The target is UPF0346 protein GCM10010978_17620, or possibly one domain of it: MVKPMSRSFYQFLLTFRGKNKPDDESRLADWAFHDHDFPQHSRDYDEISSYLEWNSPFANALATFDELWNKYRNQ

The starting binder is a 117-residue nanobody: EVQLVESGGGLVQPGRSLTLSCAASGSTFSGYVVGWYRQAPGKQRELVAAIASSRLMYADSVKGRFTISRDNAKNSIYLQMNSLRPEDTALYYCARRYGPGNREYYWGQGTQVTVSS

The two are predicted to dock like this:
Amino acid sequence: MVKPMSRSFYQFLLTFRGKNKPDDESRLADWAFHDHDFPQHSRDYDEISSYLEWNSPFANALATFDELWNKYRNQ
Amino acid sequence: EVQLVESGGGLVQPGRSLTLSCAASGSTFSGYVVGWYRQAPGKQRELVAAIASSRLMYADSVKGRFTISRDNAKNSIYLQMNSLRPEDTALYYCARRYGPGNREYYWGQGTQVTVSS
């Protein structure tokens, strides 16, 4: 049986917001929170990673996304 | 081996239209991120249009003029280019991602589009 993820990646990403010492995880989370076009309901790596490829907010955003995606898939 | 072959490029006058085609062999376009990129002489390759799941994405410079589409029965993707401008002159590449969870791309050899009077 394939175990479905309980929440969208966006919902997972938001848990990284608001750190006292911002890092790339919190930068990506804060950016996505303010981006009204972010694919908030998606659970699809290809959809989200393609969006970030086209709309990258900073140089390390895609690498940061890959790290967070691994945490999201392993929760 | 996945192979992508572009066609439909050529020399056209400003304001005219072209349709680019890309056929895949060795695997399918269906279910993958697919797109068109272009590279002008002395410039970096840039995104033109893509299909990711059900989301269509376009570079701002081509919105309203270009349309990407996919025909799964012919295992092909297309780029309809209307109202062509000299700045659209470039080598146009077809691309498909390796697979889910992998952001690397298979690339075609490119088809040249030249817009000039």

The site is an acidic, largely helical surface that includes the target's Asp46, Glu47, Glu53 and Asp66, along with aromatic Tyr45 and Trp54. Numbering is sequential along each chain and follows no antibody scheme.

All structures and outcomes come from computed predictions and their interface scores, without experimental confirmation. Each candidate is made from, and compared with, the template, meaning the best design so far.

## Candidate 1

The binder gets tryptophan in place of Met57, which rests on target Ser50 and Trp54, and asparagine in place of Arg103, which contacts target Tyr45, Ser49, Leu62 and Asp66. The candidate is far inferior by the score and cannot be placed reliably. Losing the arginine's salt bridge to Asp66 may contribute, though the edits are not separated.

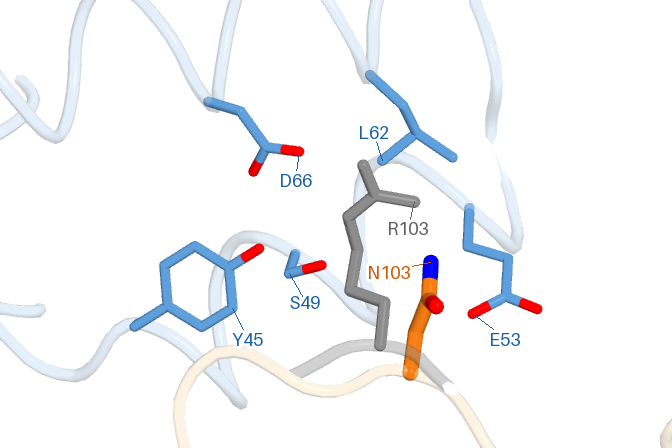
Asparagine (orange) in place of Arg103 (gray), with target Tyr45, Leu62 and Asp66 (blue). Each close-up shows one of several predicted models, with close polar atoms joined by dashes; the description keeps to bonds found in a majority of the models.

## Candidate 2

Asparagine goes in place of Arg97, which bonds to target Asp46, Ser49 and Glu53, and arginine in place of Tyr105, which hydrogen-bonds to Glu53. The score is essentially unchanged, and the template stays. Asn97 only grazes Asp46, but Arg105 forms a salt bridge with Glu53, so the relocated charge may compensate.

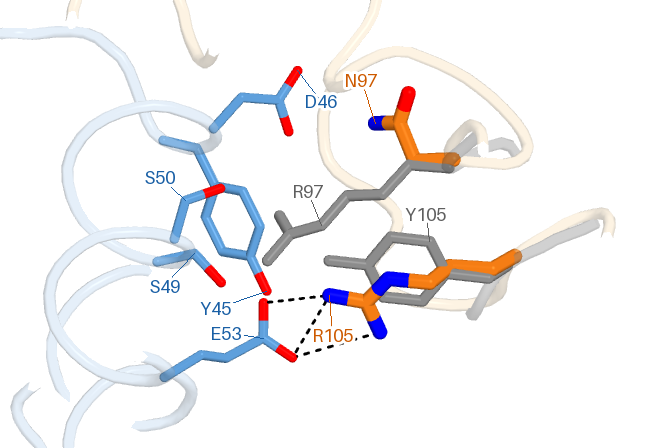
Asparagine in place of Arg97 and arginine in place of Tyr105, with target Asp46 and Glu53.

## Candidate 3

The edits are proline in place of Val33, which lies against target Asp46, and histidine in place of Gly101, whose backbone hydrogen-bonds to that aspartate. Predicted binding is weaker, and the pose is uncertain. Either edit could distort the backbone facing Asp46.

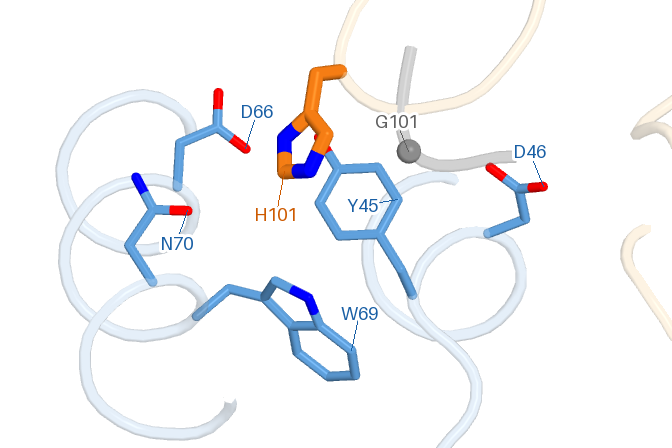
Histidine in place of Gly101, with target Tyr45, Asp46 and Trp69.

## Candidate 4

This candidate has histidine in place of Arg97 and tyrosine in place of Arg103. The first arginine pairs with target Asp46 and Glu53, the second with Asp66. The predicted effect is strongly negative. No dependable pose emerges, plausibly because two positive charges facing an acidic surface are removed together.

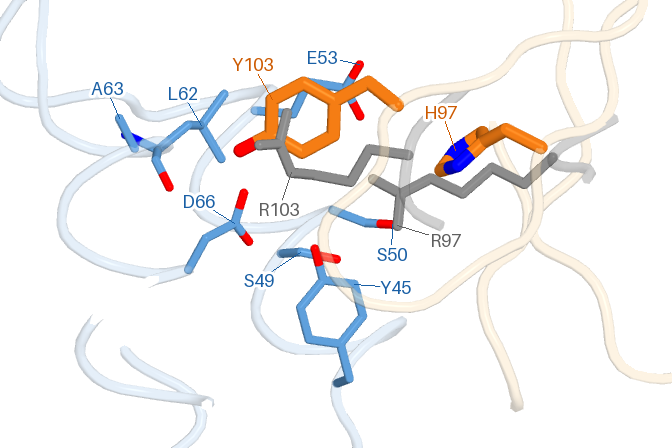
Histidine in place of Arg97 and tyrosine in place of Arg103, overlaid on the template's pose near target Glu53 and Asp66.

## Candidate 5

Isoleucine goes in place of Ala59, which brushes target Trp54, and arginine in place of Tyr105, a partner of target Glu53. Predicted binding is much weaker, with no trustworthy placement. Arg105 is tolerated in candidate 2, so the cause may be isoleucine's bulk, or having Arg105 and Arg97 together.

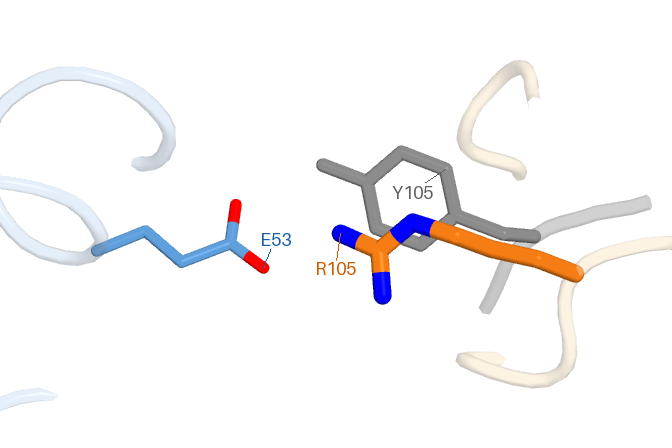
Arginine in place of Tyr105, overlaid on the template's pose beside target Glu53.

## Candidate 6

The sole edit is isoleucine in place of Arg103, which lies along target Tyr45, Ser49 and Leu62, hydrogen-bonds to Tyr45 and pairs with Asp66. The result is far inferior by the score, and its contacts are unresolved. The position probably needs arginine's reach and charged tip, which a short, nonpolar side chain lacks.

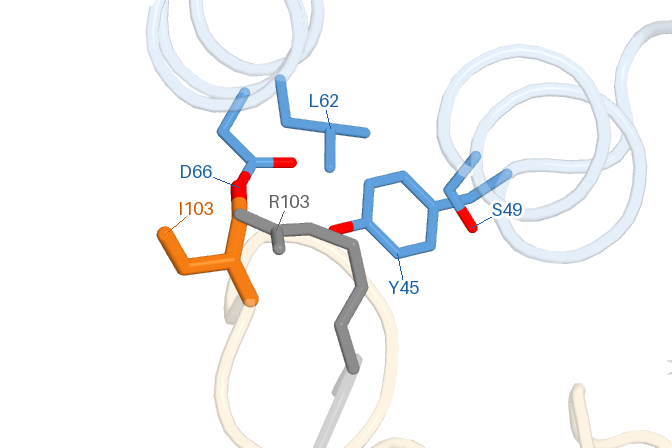
Isoleucine in place of Arg103, with target Tyr45, Ser49, Leu62 and Asp66.

## Candidate 7

Lysine goes in place of Ala52, a CDR2 residue in light contact with target Asp46, Glu47 and Ser50. The predicted effect is strongly negative, leaving no reliable pose. Despite the nearby acids, there may be too little room for lysine.

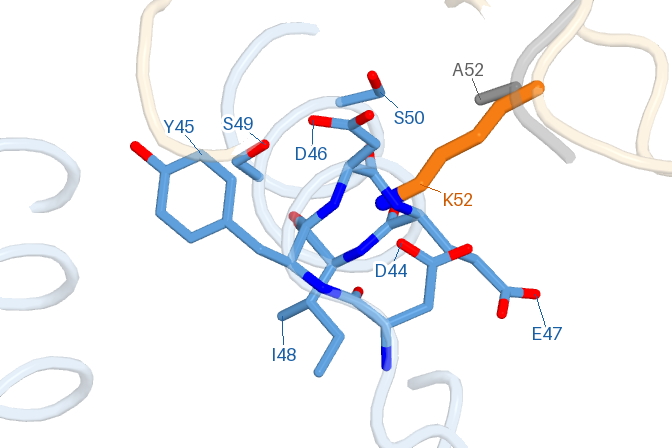
Lysine in place of Ala52, overlaid on the template's pose near target Asp46, Glu47 and Ser50.

## Candidate 8

CDR1 takes lysine in place of Val33, which sits against target Asp46. Predicted binding is weaker. The model settles on no clear arrangement, so a compact side chain may matter more here than a complementary charge.

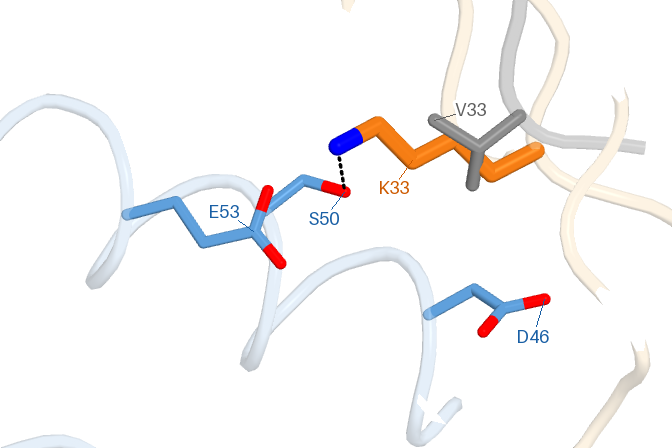
Lysine in place of Val33, with target Asp46, Ser50 and Glu53.

## Candidate 9

CDR3 takes glycine in place of Arg97, the partner of target Asp46, Ser49 and Glu53, and isoleucine in place of Gly99, which skims Asp46. The candidate is far inferior by the score and has no secure pose. Lost salt bridges or an altered loop shape could be responsible.

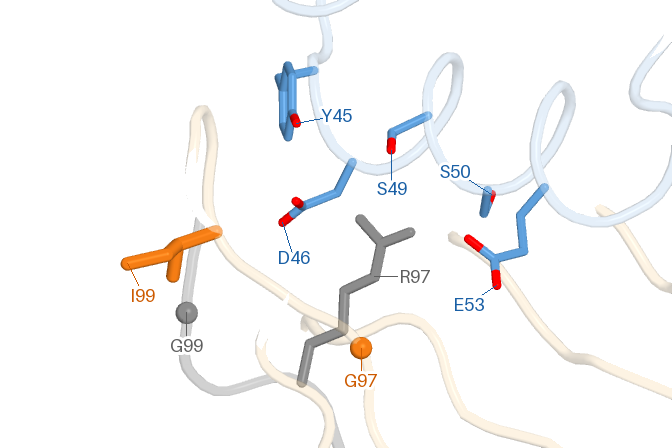
Glycine in place of Arg97 and isoleucine in place of Gly99, with target Asp46 and Glu53.

## Candidate 10

The edit is glycine in place of Arg55, which forms a salt bridge from CDR2 to target Glu47. Predicted binding is much weaker, and the placement is doubtful. Glycine offers the target no side chain and may also loosen the loop.

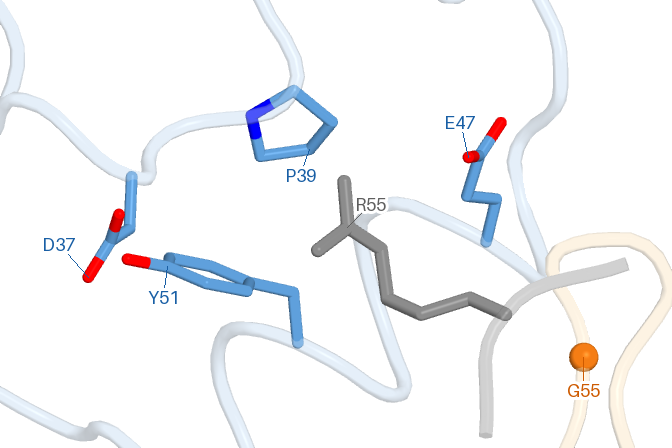
Glycine in place of Arg55, with target Pro39 and Glu47.

## Candidate 11

Histidine goes in place of Tyr105, which leans on target Glu53 and hydrogen-bonds to it. The predicted effect is negative. The new contacts cannot be read reliably, but the shorter histidine may fail to reach the glutamate.

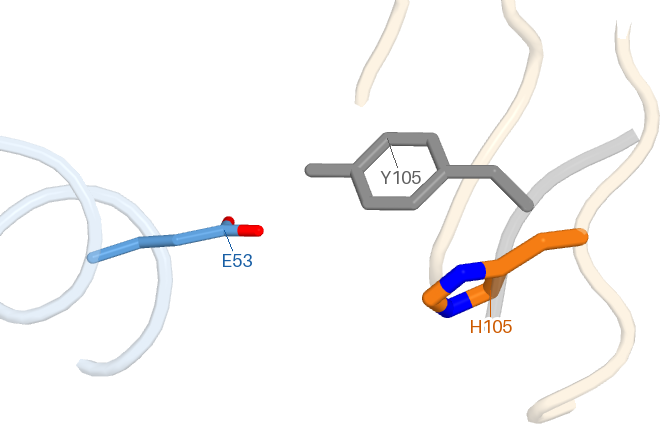
Histidine in place of Tyr105, overlaid on the template's pose beside target Glu53.

## Candidate 12

The binder gets tyrosine in place of Arg55, the partner of target Glu47, and serine in place of Pro100, which just reaches target Asp46. This candidate is superior by the score and becomes the template.

Tyr55 rests against target Pro39 and Glu47 and hydrogen-bonds to the latter's backbone, while Ser100 makes a backbone hydrogen bond to Asp46. Binder Tyr37 takes over from Ala50 against target Trp54, and hydrogen bonds to target Asp44 and Tyr45 are lost. Either edit could help, as tyrosine adds packing surface and serine has the backbone NH that proline lacks.

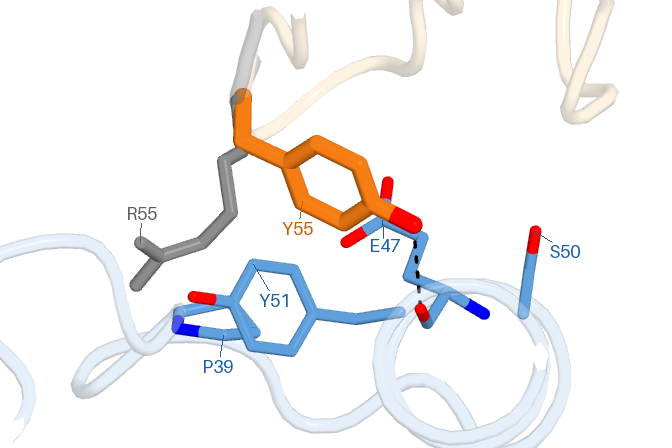
Tyrosine in place of Arg55, with the old binder overlaid on the new pose near target Pro39 and Glu47.

## Candidate 13

Threonine goes in place of Val33, which contacts target Asp46, Glu47 and Ser50, and histidine in place of Tyr55, which contacts Pro39 and Glu47. Predicted binding is weaker. His55 reaches target Tyr51 and the Asp37 backbone, but Thr33 makes only faint contact, and binder Gly101 loses its bond to Asp46. A looser fit around that aspartate may be the cost.

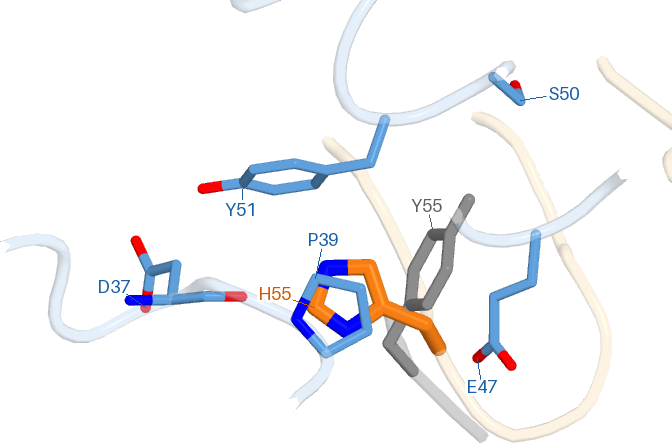
Histidine in place of Tyr55, with target Asp37, Pro39 and Tyr51.

## Candidate 14

Histidine in place of Tyr55, beside target Pro39 and Glu47, now accompanies lysine in place of Arg97, which contacts target Asp46, Ser49, Ser50 and Glu53. The predicted effect is positive, and both edits enter the template.

His55 keeps contact with Pro39 and bonds through its backbone to Glu47, while Lys97 retains just the Glu53 salt bridge. Binder Ser53 gains hydrogen bonds to target Asp44 and Glu47 but loses its backbone bond to the latter. CDR2 may be better seated, though neither edit can be credited alone.

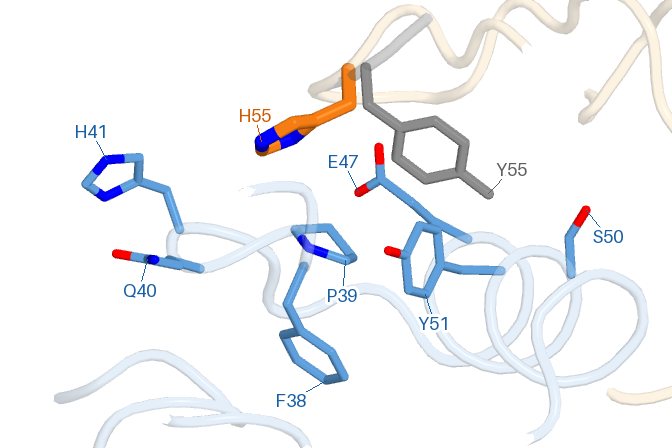
Histidine in place of Tyr55, with target Pro39, Glu47 and Tyr51.

## Candidate 15

Tyrosine goes in place of Ser54, which hydrogen-bonds to target Glu47 through both backbone and side chain. The candidate is inferior by the score. Tyr54 keeps the backbone bond and lies against Glu47, but the side-chain bonds from binder positions 53 and 54 disappear. Small hydroxyl residues seem to suit this carboxylate better than a ring.

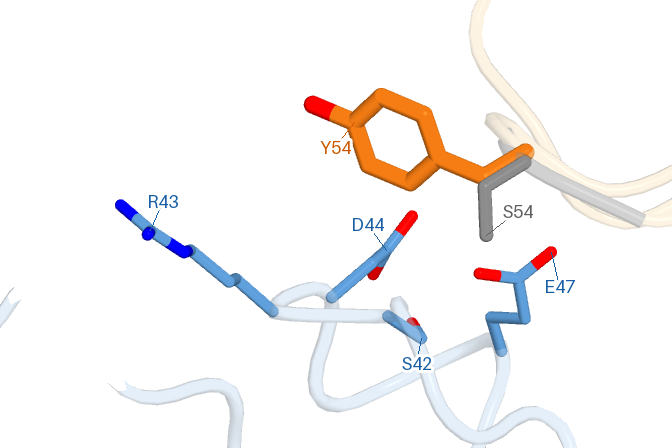
Tyrosine in place of Ser54, with target Asp44 and Glu47.

## Candidate 16

Glutamine goes in place of His55, which touches target Pro39 and makes a backbone bond to Glu47. Predicted binding is stronger, and the edit joins the template. Gln55 keeps both contacts and adds a hydrogen bond to the backbone of target Asp37, while binder Ser53 regains its backbone bond to Glu47. The flexible amide probably reaches Asp37 without disturbing its neighbours.

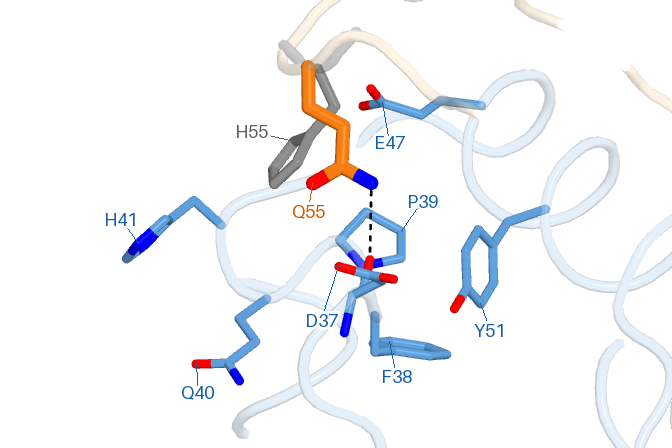
Glutamine in place of His55, with target Asp37, Pro39 and Glu47.

## Candidate 17

The edits are arginine in place of Met57, now against target Glu47 and Tyr51, and tyrosine in place of Gly101, whose backbone bonds to target Asp46. The predicted effect is strongly negative. Arg57 shifts to target Trp54, Tyr101 trades the Asp46 bond for contact with target Tyr45 and Trp69, and binder Ser53 loses bonds to Asp44 and Glu47. The new packing apparently cannot replace those polar contacts.

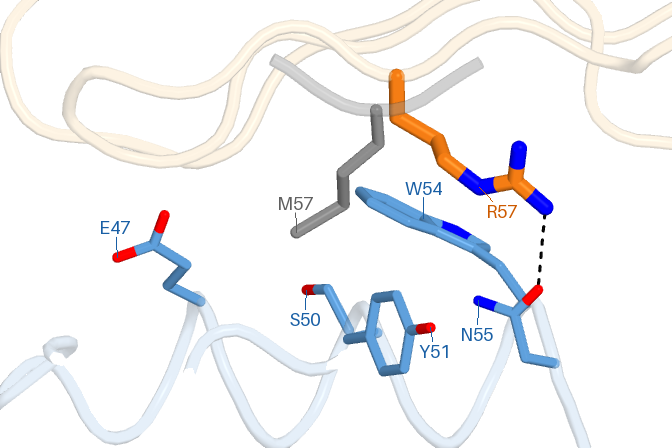
Arginine in place of Met57, with target Glu47, Tyr51 and Trp54.

## The resulting design

The best design overall is candidate 16: EVQLVESGGGLVQPGRSLTLSCAASGSTFSGYVVGWYRQAPGKQRELVAAIASSQLMYADSVKGRFTISRDNAKNSIYLQMNSLRPEDTALYYCARKYGSGNREYYWGQGTQVTVSS

It carries glutamine in place of Arg55, lysine in place of Arg97 and serine in place of Pro100. It is far superior to the start by the score, and its interface is predicted with moderate confidence.

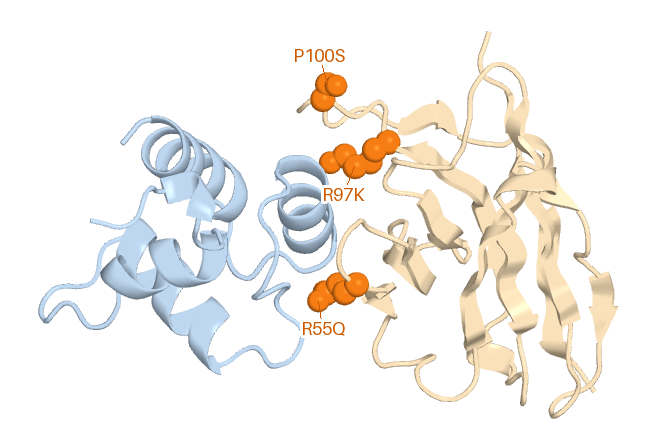
The final complex, with the target pale blue, the binder pale orange and the changed side chains as orange spheres.

## What the target wants

The predictions favor hydrogen bonds around the target's Asp46 and Glu47, supplied by the binder's backbone at Ser100 and Gly101 and by serines at 53 and 54. At binder position 55 they favor glutamine, which reaches target Asp37 and Pro39. Positive charge appears useful where it fits, with Arg103 reaching target Asp66 and Lys97 meeting Glu53. Binder Tyr105 also bonds to Glu53 and joins framework Tyr37, Arg45, Leu47 and Trp107 around target Trp54.

The predictions disfavor lysine at the compact binder positions 33 and 52, tyrosine at 54, glycine at 55, histidine at 105 and replacement of Arg103. Bulky residues at 101 also look risky, although they are tried only alongside other edits.